# Fitting a nanobody to a phage minor tail protein

A tryptophan sits at the end of a strikingly acidic loop in our target, a minor tail protein from an unclassified Rogerhendrixvirus. Beside it lie more tryptophans and a pair of methionines, so the site offers both charge and hydrophobic surface.

Here is the target, possibly one domain of the full protein: MNGAAPAAYQKLPVVVHAVQWQGDNLEVVQQFVGIMTNMDGDASTVRFEPPGAVDDEGEVIWDDGLAHLWVEANLAWLPIELGEWILKDRLGFYPCKDEMFQTTYREADL

And here is the starting nanobody: QVQLQESGGGLVQAGGSLRLSCAASGRTFSIRTMGWFRQAPGTEREFVAAIRTRRGRTYYADSVKGRFTISIDKAKNTVYLQMNSLKPEDTAVYYCAASQRPSYKGPYQYWGQGTQVTVSS

Predicted structure:
């Protein structure tokens, strides 16, 4: 439609994939988010780590009692609370609080 | 949430020494690893050295082992890179970096602006 006068438009729907962090589904969440490559390419880390995880030298990684997700858009590890959702779009993985997820998303017919 | 400020760069003759400093400010308690990277014109940024802030374990690129020493003054939230036996190949902009994770392999979340080191032959 040419822009001679205002007209109504509707945004095309965007489908994302998501999984909820439930405390007991670590393997499912880790398989969803996958691994990221270290700076020298010879070791990998999973984009999601549970509370109390230790690294390859035995040092506790996250000692705040929360899981953490690597969020590429922020270039940071962000804490993830129990019940939070992890979403994937074309830009990567990002968290969403359960209340926001329930009011914003619905199951898609794929 | 963390700011990093490098200092100590400059011009030095081959065989000479320099000490770089990187002062961290802000929410420094979240920093688990601090390190140094460098980039020469026309090259990719490369790892130089890192230190775990809690236990003090150090890591070095093969190209600098035996010549460079990383250390930390936890009271000042400052990391140092002592560079000895400098070579023209060490000429680069040196960047301080800091990570939320104890592993030095990255990715690093916080970066300084860089300090130029030039080694003349």
């Amino acid at each position: 439609m040419n822009g001679a006068a205002p007209a109504a438009y509707q945004k095309l729907p965007v489908v994302v994939h998501a999984v909820q962090w439930q405390g007991d589904n670590l393997e499912v969440v880790q398989q969803f988010v996958g691994i990221m490559t270290n700076m020298d390419g010879d070791a990998s880390t999973v984009r999601f780590e549970p509370p109390g995880a230790v690294d390859d030298e035995g040092e506790v990684i996250w000692d705040d009692g929360l899981a953490h997700l690597w969020v590429e858009a922020n270039l940071a590890w962000l804490p993830i609370e129990l019940g939070e959702w992890i979403l994937k779009d074309r830009l990567g993985f990002y968290p969403c609080k359960d209340e926001m997820f329930q009011t914003t998303y619905r199951e898609a017919d794929l | 949430q963390v700011q990093l400020q490098e200092s100590g760069g400059g011009l030095v003759q081959a065989g000479g020494s320099l000490r770089l400093s990187c002062a961290a400010s802000g929410r420094t308690f979240s920093i688990r690893t601090m390190g140094w990277f460098r980039q020469a014109p026309g090259t990719e940024r490369e790892f130089v050295a890192a230190i775990r802030t809690r236990r003090g374990r150090t890591y070095y690129a093969d190209s600098v082992k035996g010549r460079f020493t990383i250390s930390i003054d936890k009271a000042k939230n400052t990391v140092y890179l002592q560079m000895n036996s400098l070579k023209p190949e060490d000429t680069a902009v040196y960047y301080c970096a800091a990570s939320q994770r104890p592993s030095y392999k990255g990715p690093y979340q916080y970066w300084g602006q860089g300090t130029q080191v030039t080694v003349s032959s």

All structures and effects come from computer prediction, and none has been confirmed by experiment. Numbering runs sequentially along each chain, without an antibody scheme.

Our tryptophan is the target's Trp62, and the acidic loop carries Asp55, Asp56, Glu57 and Glu59. Each variant is compared with the best design so far, the template. The residues we change are always the binder's, and the partners they touch are the target's.

## The acidic loop

We begin with Arg32 to His in CDR1 and Arg52 to His in CDR2. Arg32 pairs with Glu59 and hydrogen-bonds to the backbone of Val60 and Ile61, while Arg52 forms salt bridges with Asp55, Glu57 and Glu59. The predicted effect is strongly negative, and no reliable pose emerges. Histidine is shorter and mostly neutral, probably a poor match for so many carboxylates.

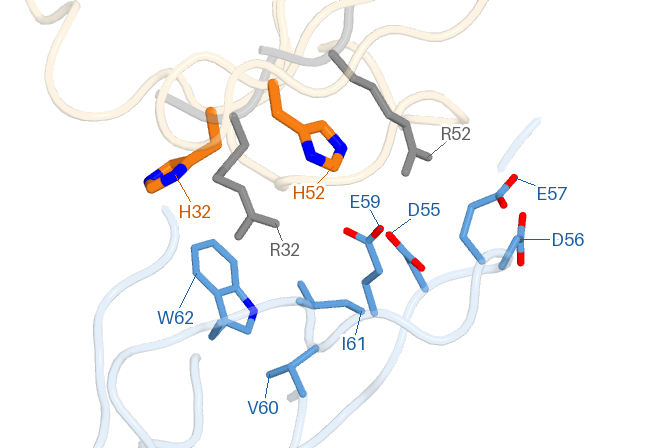
Arg52 to His and Arg32 to His by the target's Asp55, Glu57, Glu59 and Ile61, with old side chains gray, new ones orange and target residues blue. Throughout, dashed lines are the polar contacts of just the one model drawn; only those that persist from model to model count as bonds in the text.

Now take Arg55 to Leu and Tyr59 to Phe, both in CDR2. The arginine only grazes Glu59, while the tyrosine lies against Glu57 and hydrogen-bonds to it. Again the predicted effect is strongly negative, with the pose uncertain. Losing a positive charge beside the acids may matter, though a hydroxyl goes too.

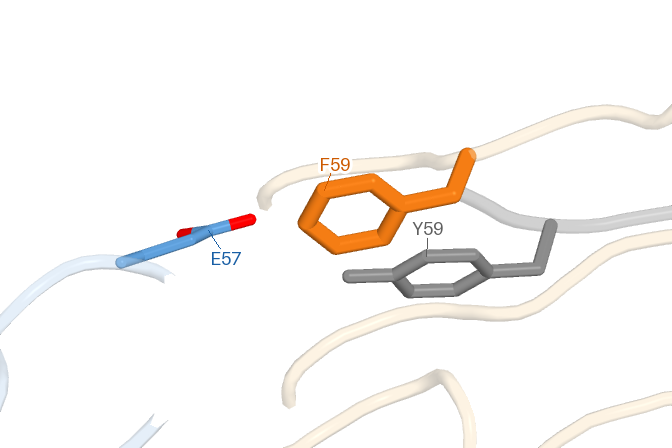
Tyr59 to Phe beside the target's Glu57.

## Around Trp62 and Trp77

Arg52 to Lys alters the residue bridging three acids. With it comes Arg101 to Tyr in CDR3, where the arginine pairs with Glu49, hydrogen-bonds to Thr45 and rests on Ile61, Trp62 and Trp77. The predicted effect is positive, and this becomes the template.

Lys52 bridges Asp55, Asp56 and Glu57. Tyr101 packs against all five of the old partners and hydrogen-bonds to Glu49. Elsewhere, some contacts form while the binder's Arg32, Arg57 and Tyr59 lose bonds to the acids. An aromatic ring plausibly suits this partly hydrophobic patch, but we cannot separate the two changes.

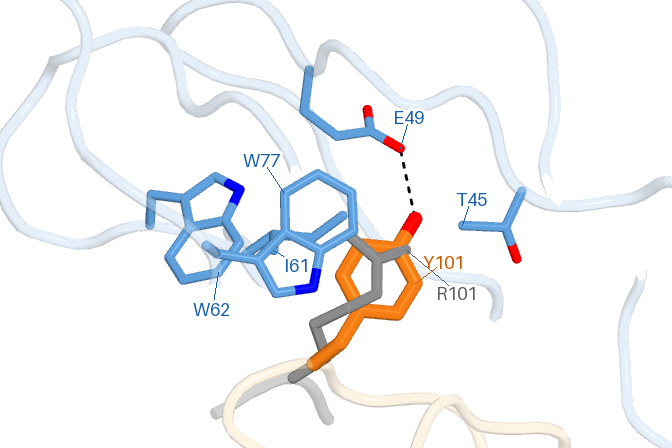
Arg101 to Tyr among the target's Thr45, Glu49, Ile61, Trp62 and Trp77.

Next come Thr33 to Met, Gln100 to Ser and Gln109 to Glu. Thr33 has no lasting contact. Gln100 lies on Trp62 and Trp77 and bonds to the Trp77 backbone, while Gln109 touches Trp70 and bonds to the Leu75 backbone. Together they have a positive predicted effect, and all three enter the template.

Met33 still has no steady partner, and Ser100 hydrogen-bonds to Trp62. Glu109 packs on Trp70, Ala76 and Trp77 and takes over the Trp77 backbone bond. That fuller fit may outweigh a salt bridge lost between the binder's Arg54 and the target's Asp63.

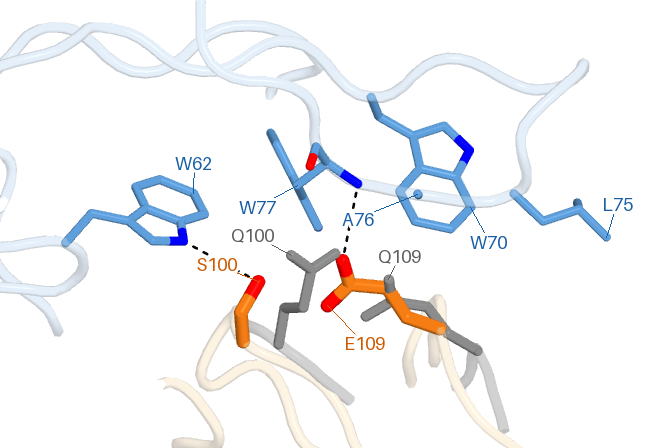
Gln109 to Glu and Gln100 to Ser near the target's Trp62, Trp70, Ala76 and Trp77.

Suppose we combine Arg32 to Lys with Ser100 to Gln and Glu109 to Gln. Arg32 currently bonds to the Ile61 backbone, and the other two hold Trp62 and the strand around Trp77. Here the predicted effect is negative. Lys32 merely packs on Ile61, Gln100 reclaims the Trp77 backbone, and Gln109 keeps only Trp70. The reduced contact at 109 is a reasonable suspect.

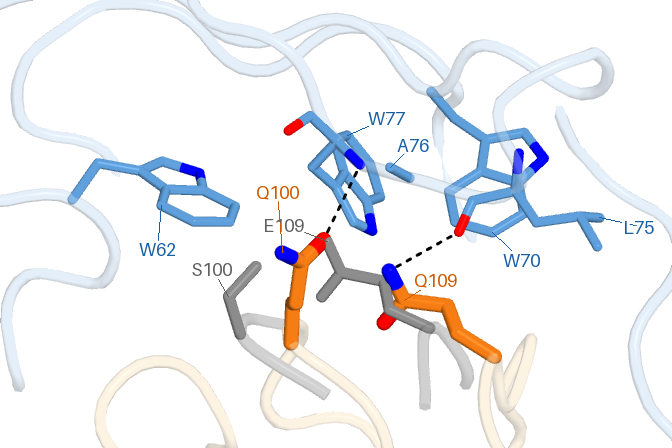
Glu109 to Gln and Ser100 to Gln near the target's Trp62, Trp70 and Trp77.

## Along the loop from Asp55 to Trp62

Consider Lys52 to Trp with Arg55 to Lys. Lys52 has its three salt bridges, and Arg55 now packs on Glu57 and Glu59, bonding to the backbone of the first and pairing with the second. The result is a large negative predicted effect. Trp52 just leans on Asp55 and Glu57, Lys55 keeps the salt bridge without the backbone bond, and the binder's Arg57 loses Asp56. Packing seems a poor substitute for charge here.

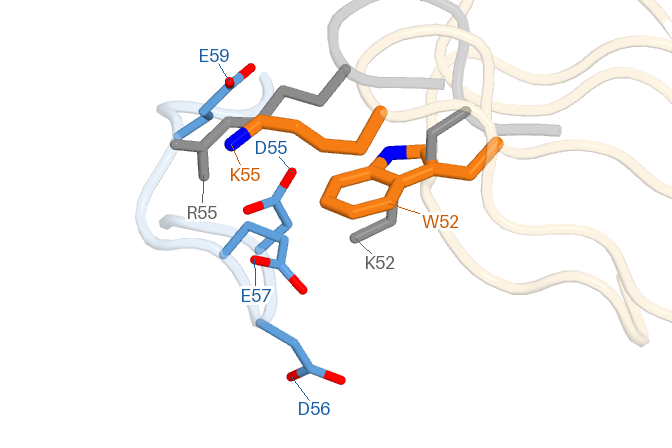
Lys52 to Trp and Arg55 to Lys facing the target's Asp55, Asp56, Glu57 and Glu59.

Another variant carries Arg54 to Lys, Pro102 to Arg and Glu109 to Ile. Arg54 pairs with Glu59, Pro102 rests on Asp55 and Ile61, and Glu109 holds the Trp77 strand. The predicted effect is sharply negative, leaving no trustworthy pose to inspect. Replacing proline may loosen CDR3, and isoleucine's side chain cannot hydrogen-bond.

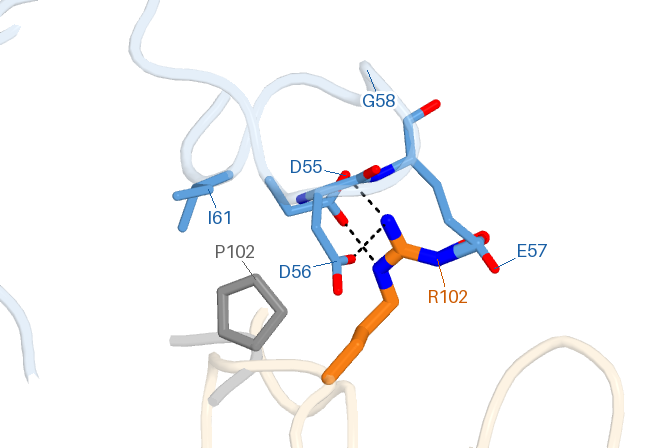
Pro102 to Arg beside the target's Asp55, Asp56, Glu57 and Ile61.

What about Tyr59 to Trp with Ser100 to Gln? The tyrosine now only brushes Asp56, and the serine bonds to Trp62. The predicted effect is about neutral, and we keep the template. Trp59 finds no steady partner, while Gln100 bonds to Trp62 and packs on it. Position 59 appears peripheral in this template, and either polar residue seems acceptable at 100.

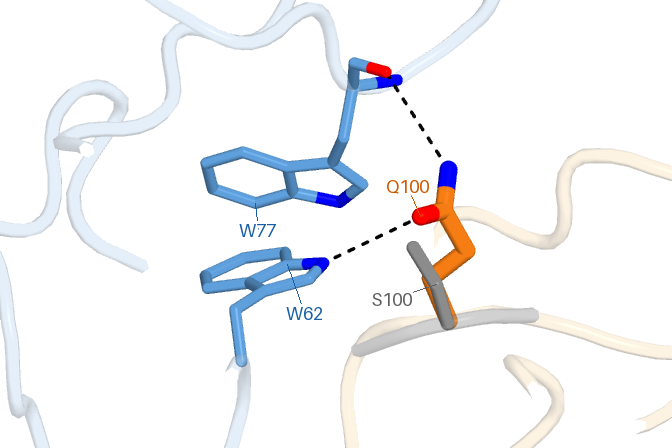
Ser100 to Gln by the target's Trp62 and Trp77.

## Across the CDR3 face

Now we make Arg57 to Asn, Ser100 to Phe and Lys105 to His. Arg57 pairs with Asp56 and packs on Glu57, Ser100 bonds to Trp62, and Lys105 pairs with Asp42. This combination has a negative predicted effect. Asn57 hydrogen-bonds to Glu57, Phe100 hardly reaches Ile61 and Trp62, and His105 touches Ala43 and bonds to Thr45. The new contacts apparently fail to repay the ones given up.

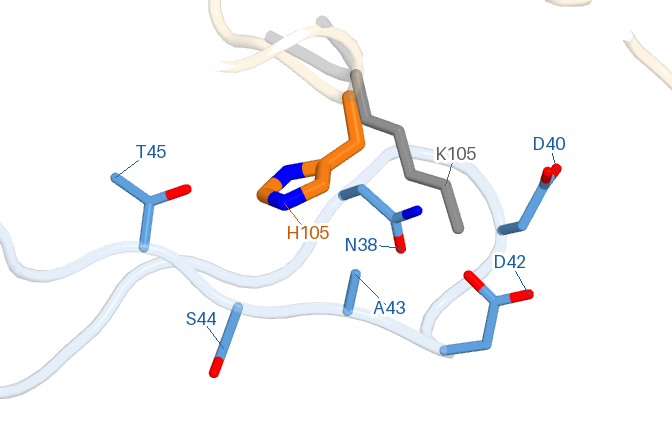
Lys105 to His near the target's Asp42, Ala43 and Thr45.

Ser100 to Phe and Glu109 to Trp put rings in place of the residues that bond to Trp62 and the Trp77 backbone. The predicted effect is heavily negative, with no dependable pose. Even among tryptophans, these spots may need polar partners or lack room for such bulk.

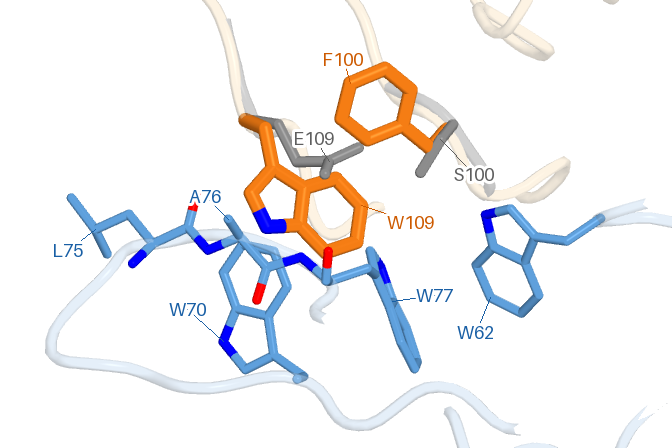
Glu109 to Trp and Ser100 to Phe, laid onto the template's pose, near the target's Trp62, Trp70 and Trp77.

With Tyr101 to Met and Pro102 to Ala, we alter the ring that lies among Thr45, Glu49, Ile61, Trp62 and Trp77, and the proline on Asp55 and Ile61. A strongly negative predicted effect follows, and the pose is unresolved. The loop loses a flat surface, a hydroxyl and a backbone restraint at once, any of which could matter.

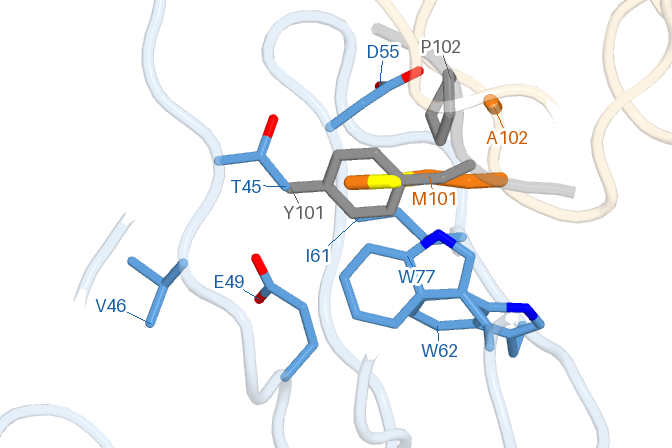
Tyr101 to Met and Pro102 to Ala by the target's Glu49, Asp55, Ile61, Trp62 and Trp77.

Then there is Arg32 to Phe with Pro102 to Ser. Both old residues meet Ile61, the arginine through its backbone bond, and the proline also touches Asp55. The predicted effect is negative by a wide margin. Phe32 makes no lasting contact, though Ser102 keeps both of proline's partners. The cost may lie in the missing bond or in a more flexible loop.

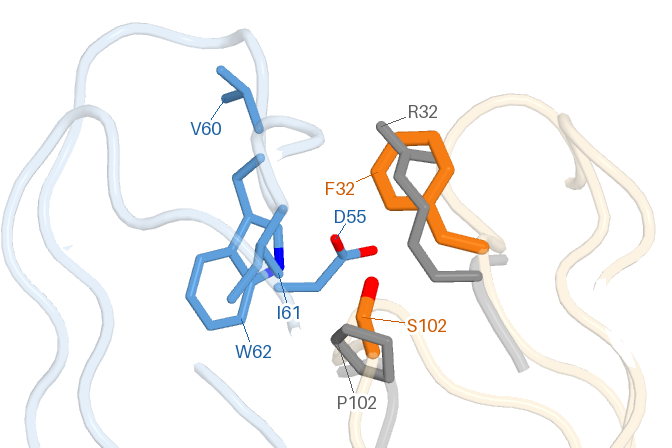
Arg32 to Phe and Pro102 to Ser near the target's Asp55, Val60, Ile61 and Trp62.

## The acids and the methionine edge

Take Arg54 to His, Arg55 to Lys and Pro107 to Leu. Both arginines pair with Glu59, Arg55 also holds Glu57, and Pro107 sits on Met36 and Trp70. The predicted effect is strongly negative. His54 hydrogen-bonds to Glu59, and Lys55 scarcely meets either acid. Leu107 keeps its partners and adds Met39, as does the binder's Trp111, but this packing evidently does not rescue a variant missing both salt bridges.

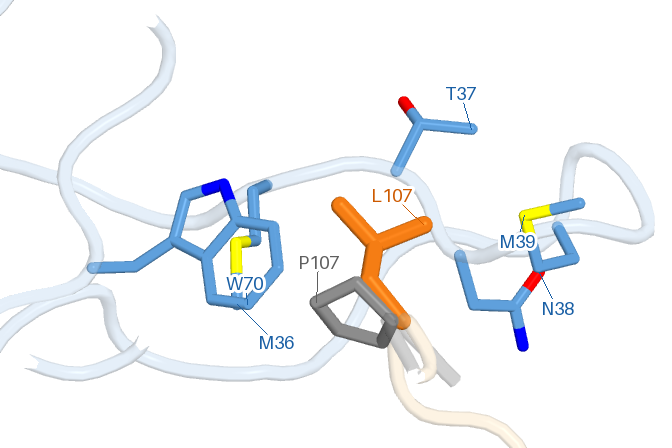
Pro107 to Leu near the target's Met36, Met39 and Trp70.

Lys52 to Asn, at the triple salt bridge, now joins Ser100 to Gln and Glu109 to Gln, at Trp62 and the Trp77 strand. We get a large negative predicted effect. Asn52 only hydrogen-bonds to Asp55, and the glutamines resume backbone bonds to Trp77 and Leu75, despite which, and despite added contact with Met39, the design falls. The same glutamines cost less alongside Lys32, which points toward the lost charge at 52.

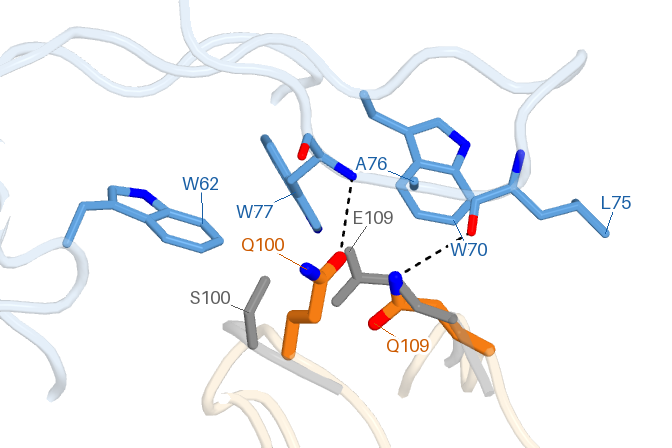
Glu109 to Gln and Ser100 to Gln by the target's Trp62, Trp70, Leu75 and Trp77.

Next, Arg32 to Lys accompanies Lys105 to Asp. The arginine bonds to the Ile61 backbone, and the lysine pairs with Asp42. The predicted effect is positive, so both changes pass into the template.

Lys32 preserves the backbone bond this time. Asp105 packs on Asn38, hydrogen-bonds to it and makes a backbone-to-backbone bond with Met39, although it sits near the like charge of Asp40. A short polar side chain may settle better against this loop, but neither change is tested alone.

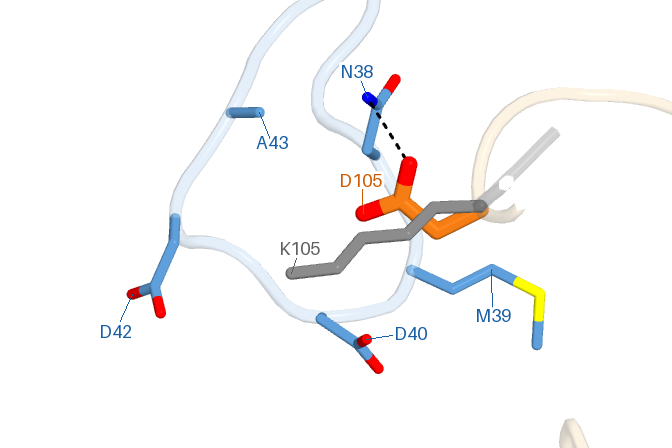
Lys105 to Asp beside the target's Asn38, Met39, Asp40 and Asp42.

We turn to Arg55 to Gln and Gly106 to Lys. Arg55 packs and pairs with Glu59, while Gly106 only skims Asn38 and Thr45. The predicted effect is steeply negative. Gln55 makes just faint contact with the acids, Lys106 packs on Thr45, and the binder's Arg57 gains a salt bridge to Glu57. Losing the Glu59 pairing may hurt, as may losing glycine's backbone freedom.

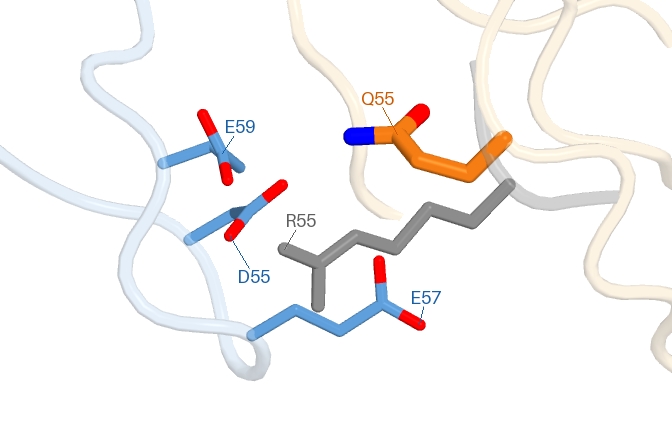
Arg55 to Gln facing the target's Asp55, Glu57 and Glu59.

Consider also Ser103 to Gly and Pro107 to Arg. The serine lightly touches Asn38 and Thr45, and the proline rests on Met36 and Trp70. For this pair the predicted effect is strongly negative. Gly103 has no steady contact, and Arg107 keeps Trp70 and pairs with Glu72 but leaves Met36. Both changes could make CDR3 floppier, which a new salt bridge may not offset.

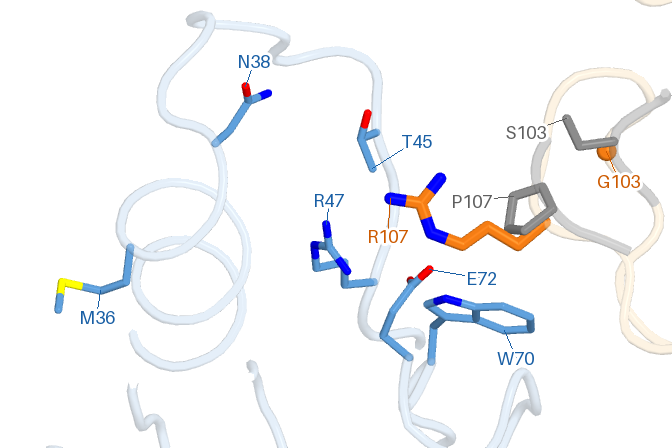
Pro107 to Arg and Ser103 to Gly near the target's Met36, Asn38, Thr45, Trp70 and Glu72.

## What this target asks of a binder

The best design is the template carrying Lys32, Met33, Lys52, Ser100, Tyr101, Asp105 and Glu109. Its modelled interface is confident, and its predicted advantage over the start is large.

Here is its sequence: QVQLQESGGGLVQAGGSLRLSCAASGRTFSIKMMGWFRQAPGTEREFVAAIKTRRGRTYYADSVKGRFTISIDKAKNTVYLQMNSLKPEDTAVYYCAASSYPSYDGPYEYWGQGTQVTVSS

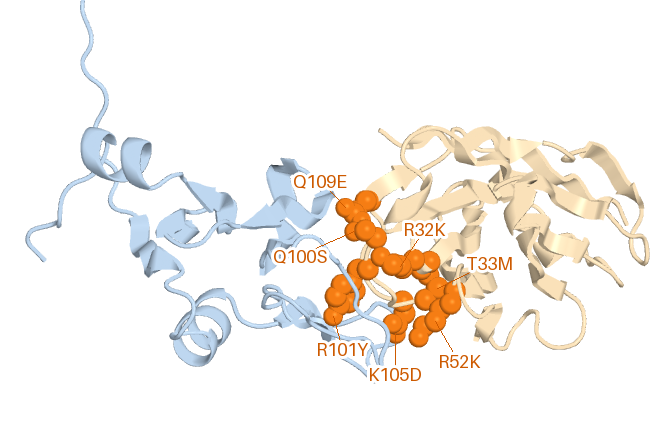
The final complex, with the target pale blue, the binder pale orange and side chains that differ from the start as orange spheres.

Because the changes come in groups, these lessons remain inferences. The predictions favor a positive CDR2 against the target's acidic loop: Lys52 among Asp55, Asp56 and Glu57, Arg54 and Arg55 on Glu59, and Arg57 on Asp56. Every variant replacing Arg55 fares far worse, even with lysine. Binder position 32 suits a long basic side chain that reaches the Ile61 backbone.

In CDR3, they favor Tyr101 against Ile61, Trp62 and Trp77, with polar residues around it: serine or glutamine at 100 for Trp62, aspartate at 105 for Asn38, and glutamate at 109 for the Trp77 backbone. Pro102 and Pro107 supply compact packing and probably shape the loop, while framework Phe37 rests on the target's Met39.

What the predictions discourage is neutralizing the basic residues that face the acidic loop, replacing either proline, or putting bulky hydrophobic side chains at binder positions 32, 100 and 109, where the target offers hydrogen bonds.